The target is an acyl carrier protein from an unclassified member of the Acidobacteriota.

Target sequence: MNADEIRTAIRKSVNRITGVAADDIRDTSSYRDDLGLDSLSMLELTVDIEYAFKIKVPEERLATIKTVNDTIQLVQEFLPAQA

Starting nanobody, numbered sequentially along the chain: QVQLQESGGGLVEAGGSLRLSCLGSGLTFGLHANGWFRQAPGKEREFVASIFTRTGNTNYADSVKGRFTISRDNAKNTVYLQMSSLKPEDTAVYYCAGFGPGSPPVWGQGTQVTVSS

In silico complex, binder last:
Amino acid sequence: MNADEIRTAIRKSVNRITGVAADDIRDTSSYRDDLGLDSLSMLELTVDIEYAFKIKVPEERLATIKTVNDTIQLVQEFLPAQA
Amino acid sequence: QVQLQESGGGLVEAGGSLRLSCLGSGLTFGLHANGWFRQAPGKEREFVASIFTRTGNTNYADSVKGRFTISRDNAKNTVYLQMSSLKPEDTAVYYCAGFGPGSPPVWGQGTQVTVSS
Repeated sequence: MNADEIRTAIRKSVNRITGVAADDIRDTSSYRDDLGLDSLSMLELTVDIEYAFKIKVPEERLATIKTVNDTIQLVQEFLPAQA
Repeated sequence: QVQLQESGGGLVEAGGSLRLSCLGSGLTFGLHANGWFRQAPGKEREFVASIFTRTGNTNYADSVKGRFTISRDNAKNTVYLQMSSLKPEDTAVYYCAGFGPGSPPVWGQGTQVTVSS
């Protein structure tokens, strides 16, 4: 799966949730520190991502996600071999 | 209009159990996940548990793991939170939320849980 496709989906979701422009959301952006997401917003993001890519995200892995890049890596790890 | 209504709260002694219910109306296809959140007076709202409808994946806050179980009865459009081994620090208003992709959360009005020592 192409990381650019994953990044685009994350940016779209974060833009909807926070109002931050998609172009201002970088791989290094911290959800909490830079983008202002709280636990509720992280669940919203997870719903969007799990739906978009048909993946399951274990609860302990949600706690480790700090940045957009972390999320890209997580999605790539949990993607089925082919969508 | 989509609405959620919590019930089942009340006063319970420490170590006791309660089951909260969250009844949805006006929605069946828009919710891909449900969650329980809680807020004690003077504190920020805190995630408790979530369940994804399609996958069955559940998530819990560390503070409730092993004590609380979230479940969903799709036929009744109802989400449950089974709470066991309750502690005074579990005292809060508990809110149910519904989550659909690309949409803001839908919230219930809350149900009070009070755990006495």

Every structure and binding outcome here is a computational prediction, with no measurement behind it.

The first step is T55A/N57I, in the nanobody's CDR2 loop. T55 rests against the target's K56, and N57 hydrogen-bonds to the backbone of target V57. The prediction is about level, so the starting design remains the current lead. A55 only grazes K56, while I57 trades the hydrogen bond for packing on target P58 and E59. The gains and losses may simply cancel.

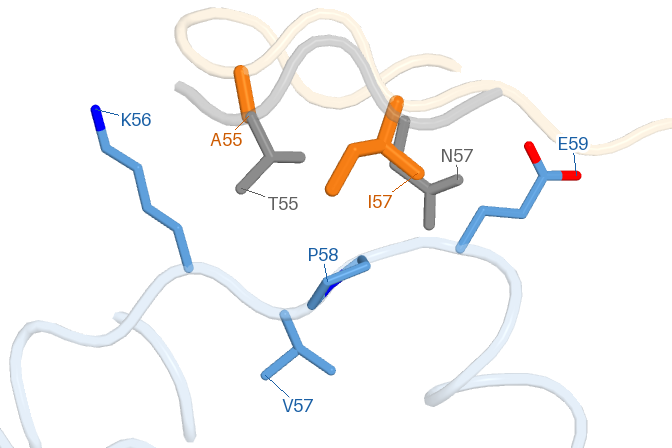
T55A/N57I near target K56, V57, P58 and E59, with the old binder laid onto the new pose; old side chains are gray, new ones orange and target residues blue. Each close-up shows one of several predicted models, with close polar atoms joined by dashes; the description keeps to bonds found in a majority of the models.

Next comes G102F in CDR3, where the glycine's backbone hydrogen-bonds to target D48. This mutation is expected to help, and it joins the current lead. Phenylalanine keeps the bond and adds packing against target K12, S13, D48, Y51 and A52. Its broad ring probably covers helical surface that glycine, with no side chain, leaves exposed.

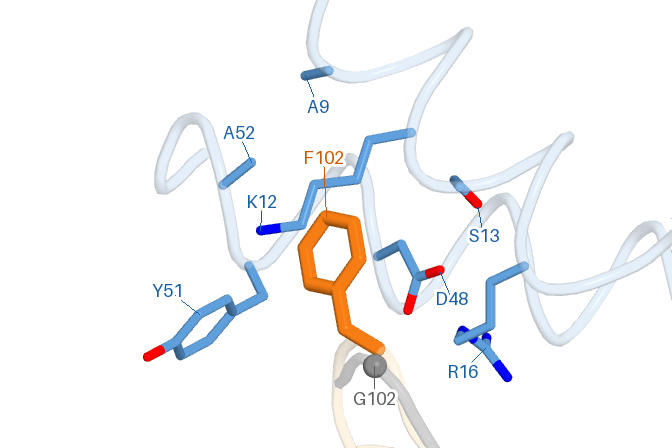
G102F with target K12, S13, D48, Y51 and A52.

N59Y/S103N changes an asparagine that skims target E59 and a serine whose backbone bonds to target R16. The pair comes out behind in the prediction. Y59 packs on target E50, E59 and L62 and hydrogen-bonds to E50 and the target's V57 backbone. However, N103 loses the R16 bond, and the binder gives up contacts with target S39, L43 and V47. Making room for tyrosine may cost more elsewhere than it gains locally.

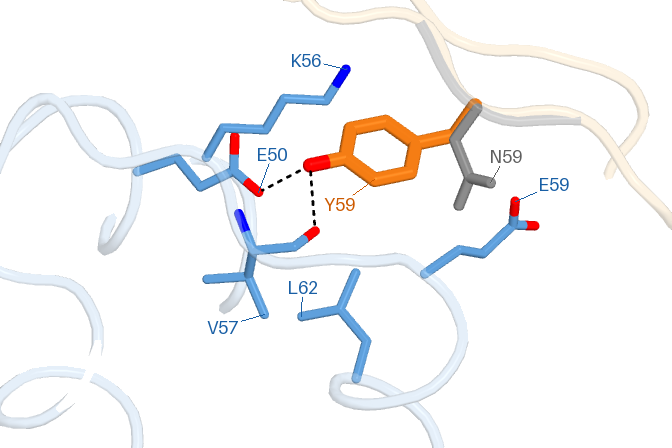
N59Y with target E50, V57, E59 and L62, the old binder laid onto the new pose.

P101M/F102L replaces the proline lying against target Y51 and the ring spanning target S13, D48 and Y51. It is expected to hurt badly, and no reliable binding pose emerges. Losing proline's rigidity, the aromatic surface or both could be responsible.

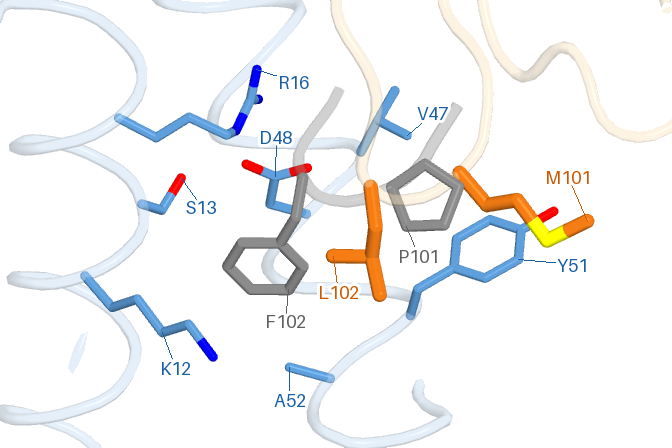
P101M/F102L with target S13, V47, D48 and Y51.

S103N/P104K alters the serine bonded to target R16 and a proline that only brushes target R16 and E44. This variant falls behind in the prediction. N103 retains the backbone bond and K104 still brushes R16, so the contacts offer little explanation. A looser loop, or lysine's positive charge near the arginine, might matter.

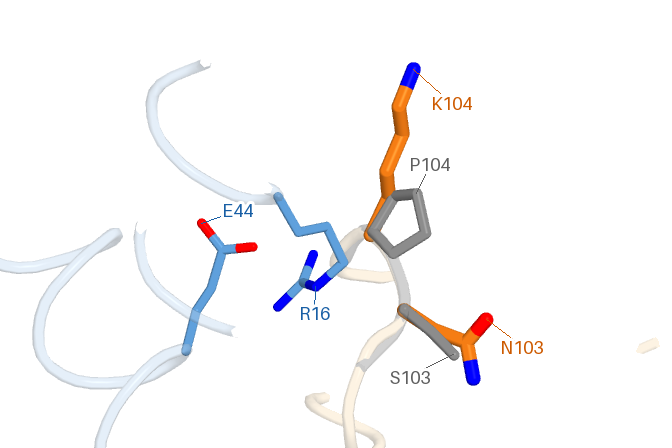
S103N/P104K with target R16 and E44.

In H32S/F102V, the CDR1 histidine that packs on target V47 and Y51 changes along with the ring covering target S13, D48 and Y51. The combination is expected to hurt. S32 reaches only V47, and V102 keeps just the backbone bond to D48, although binder N59 gains contact with target E59. Both smaller side chains leave Y51, which plausibly contributes to the loss.

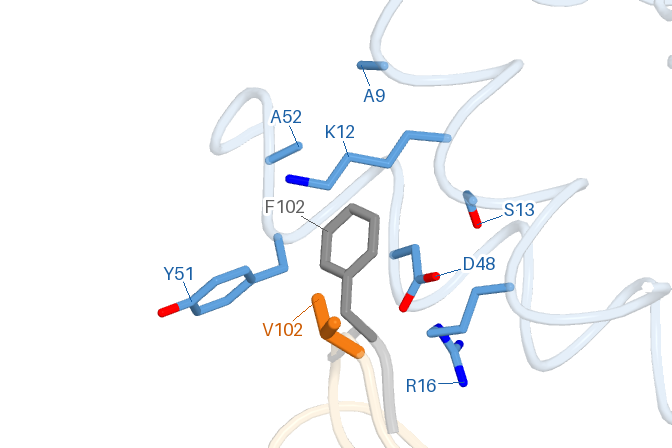
F102V with target K12, S13, D48, Y51 and A52.

S50E/F102L revisits that same ring and replaces a CDR2 serine sitting against target L43. It comes out far behind in the prediction, without a dependable pose. Placing a charge beside hydrophobic L43 could be costly, but F102L also appears in an earlier large setback, so the blame cannot be assigned.

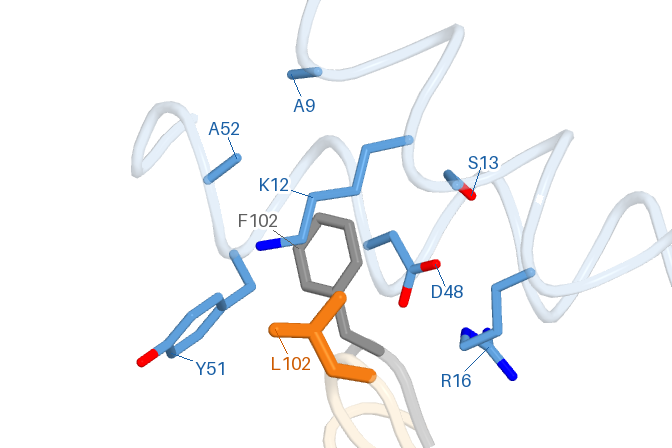
F102L near target S13, D48 and Y51, with the variant laid onto the earlier design's pose.

With S50F/T55I, the mutated residues are those touching target L43 and K56, respectively. The prediction puts this pair behind the current lead. F50 reaches target L43 and V47, I55 stays on K56, and binder K65 gains a salt bridge to target E59. Meanwhile, binder F52 loses target L43 and T46, and binder F47 loses target S39. The new ring seems to crowd out existing packing.

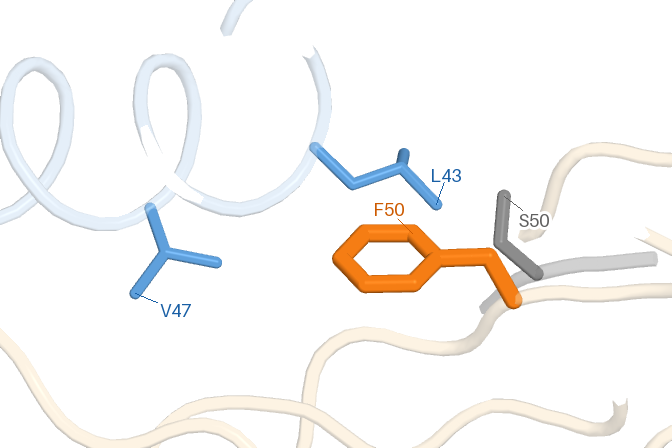
S50F with target L43 and V47.

N59H/F102Y swaps the asparagine near target E59 and adds a hydroxyl to the ring over target D48 and Y51. It makes little predicted difference and is not kept. H59 packs on target E59 and L62, while Y102 preserves most of the ring's contacts and hydrogen-bonds to the backbone of target A9. Another aromatic residue appears acceptable here, though a new hydrogen bond need not bring a net gain, since it replaces bonds to water.

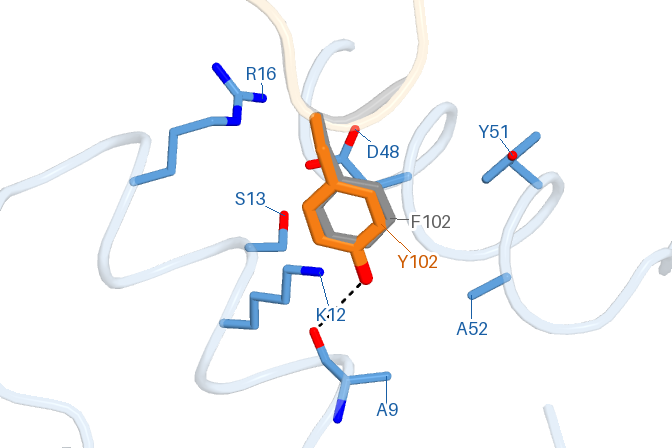
F102Y with target A9, K12, S13, D48 and Y51.

N59Q/F99L again changes the asparagine beside target E59, now with a CDR3 phenylalanine that lies on target L40, L43 and E44. This design comes out ahead in the prediction and becomes the current lead. Q59 reaches target L62, L99 packs on L43, and binder P105 picks up L40. A smaller hydrophobic residue may let the loop settle better against the helix, though the benefit could equally come from glutamine's longer reach.

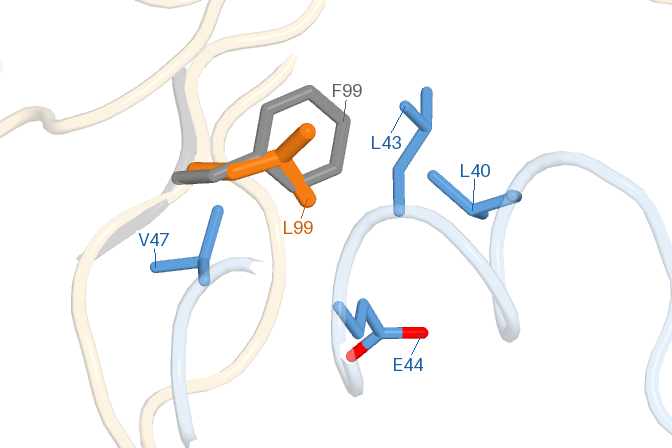
F99L with target L40, L43, E44 and V47.

T55Y is a single mutation at the threonine contacting target K56. It is expected to hurt. Tyrosine still packs on K56, but binder N57 shifts onto that lysine and loses its hydrogen bond to the target's V57 backbone. Binder R54 also ends up near the like-charged target K54. The bulky ring probably disturbs how CDR2 sits.

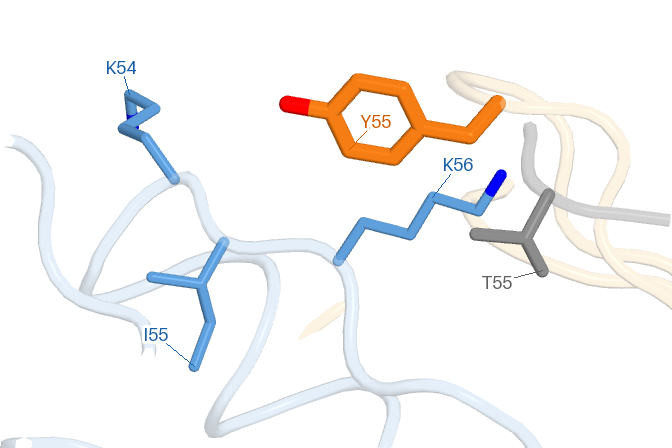
T55Y with target K54, I55 and K56.

P101N/S103E replaces the proline, now resting on target V47 and Y51, and the serine bonded to target R16. The variant lands far behind in the prediction. E103 preserves the backbone bond, but N101 merely grazes target D48. Despite some new contacts elsewhere, binder H32 also loses V47. The loss of proline's packing and stiffness is a likely cause, though this step does not isolate it.

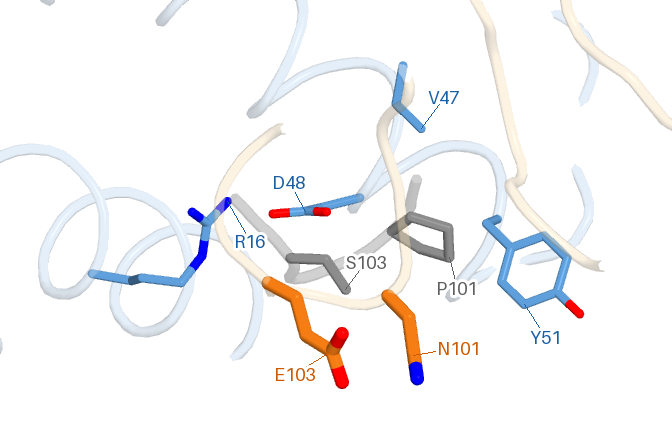
P101N/S103E with target R16, V47, D48 and Y51.

L99E changes only the leucine that sits on target L43. It is expected to hurt severely, and the complex has no trustworthy pose. Glutamate would put a negative charge among the target's hydrophobic L40, L43 and V47 and beside its acidic E44, probably a mismatch on both counts.

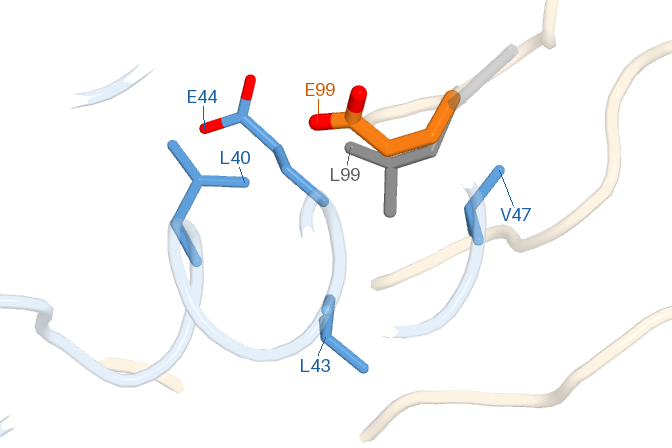
L99E near target L40, L43, E44 and V47, with the variant laid onto the earlier design's pose.

L99Y/G100S alters that same contact with target L43, plus a glycine at the edge of target V47 and D48. The prediction leaves it far behind. Y99 touches target L40, L43, E44 and V47, and S100 remains marginal, while binder H32 loses target Y51 and binder Q59 loses target L62. Since phenylalanine fits at 99 in earlier leads, size alone seems insufficient as an explanation. The added hydroxyl or the loss of glycine may contribute.

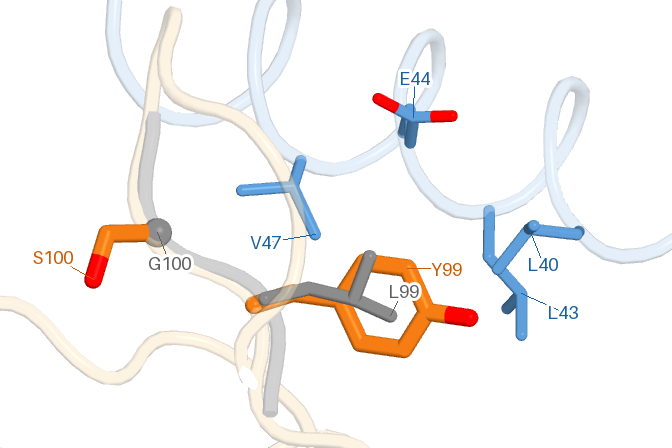
L99Y/G100S with target L40, L43, E44 and V47.

In H32I/S103Y, the histidine on target V47 and Y51 is exchanged together with the serine bonded to target R16. These mutations are expected to hurt greatly. With no convincing pose, the cause is unclear, though either branched isoleucine or bulky tyrosine could fit poorly.

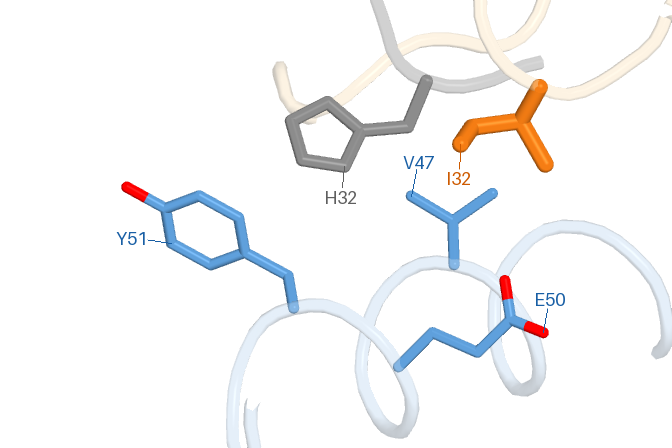
H32I with target V47, E50 and Y51.

L99P/P101G changes the CDR3 residues that pack on target L43 and on target V47 and Y51. It too comes out far behind in the prediction, and its placement is uncertain. Proline restricts the backbone while glycine frees it, so the pair may reshape the loop as well as remove packing.

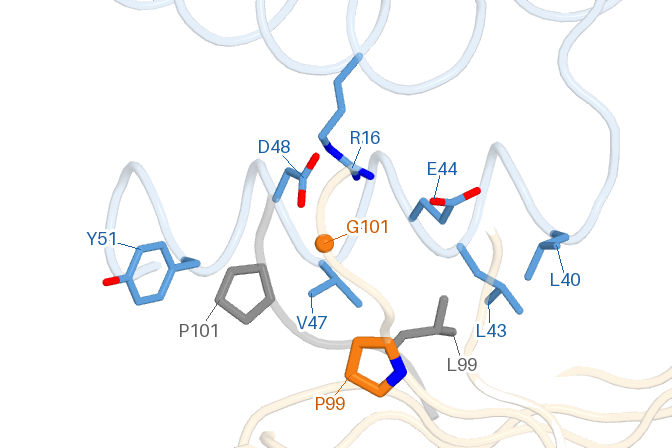
L99P/P101G near target L43, V47 and Y51, with the variant laid onto the earlier design's pose.

A33M/L99H involves a CDR1 alanine that scarcely reaches target V47 and the leucine on target L43. The pair is expected to hurt substantially, and no reliable pose is found. Histidine may be too polar for this patch, or methionine too large for the space alanine occupies.

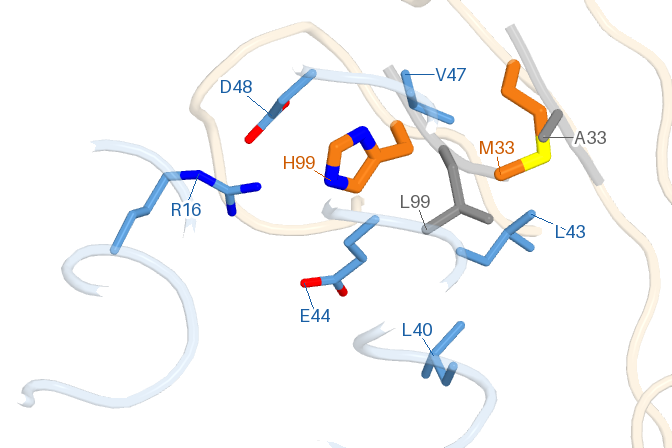
A33M/L99H with target L40, L43, E44 and V47.

R54E/G100R changes two lightly engaged residues, an arginine near target K56 and the glycine near target V47 and D48. It comes out ahead in the prediction and becomes the current lead. E54 packs against K56 and forms a salt bridge with it, while R100 still makes only glancing contact. Binder H32 trades packing on target Y51 for a hydrogen bond to target E50. Turning charge repulsion into attraction is the likeliest explanation, although neither mutation is tested alone.

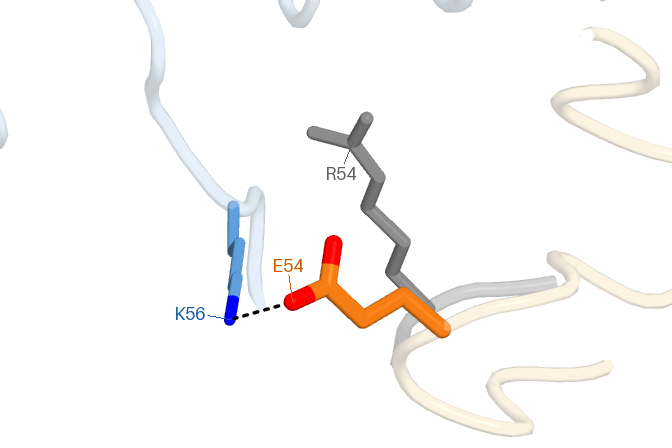
R54E with target K56.

That design is the best overall. It carries R54E/N59Q/F99L/G100R/G102F and comes out far ahead of the starting nanobody in the prediction, with a confidently modelled interface.

Final sequence: QVQLQESGGGLVEAGGSLRLSCLGSGLTFGLHANGWFRQAPGKEREFVASIFTETGNTQYADSVKGRFTISRDNAKNTVYLQMSSLKPEDTAVYYCAGLRPFSPPVWGQGTQVTVSS

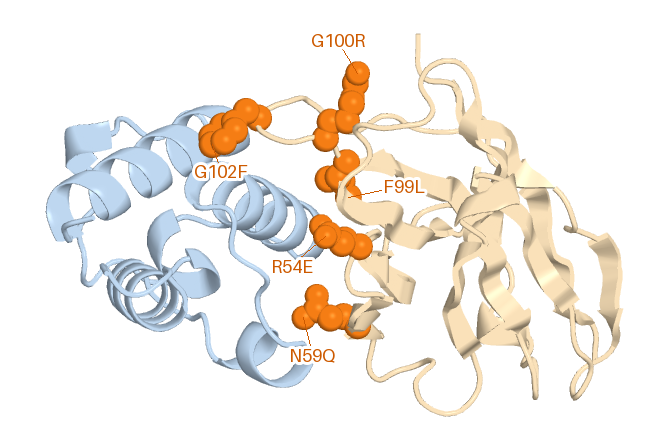
The whole final complex, with the target pale blue, the binder pale orange and side chains that differ from the start as orange spheres.

For this target, the predictions favor well-fitted hydrophobic cover over the helix bearing L40, L43 and V47. The binder supplies it through F37, F52, L99, P101, P105 and W107, with a small serine at 50. They also favor an aromatic ring at binder position 102, across target S13, D48, Y51 and A52, the only gain traced to a single mutation. Around this core, the preferred design places an acidic residue at 54 beside target K56 and glutamine at 59 against target L62. It also keeps the backbone-mediated hydrogen bonds linking binder 57, 102 and 103 to target V57, D48 and R16.

The clearest things to avoid in the binder are a negative charge at 99 and a bulky ring at 55. Paired mutations also argue, less directly, against polar residues or proline at 99, large or charged residues at 50, aliphatic residues at 102, and replacing H32, P101 or S103. Added contacts tend to be favored only when the rest of the interface stays largely in place.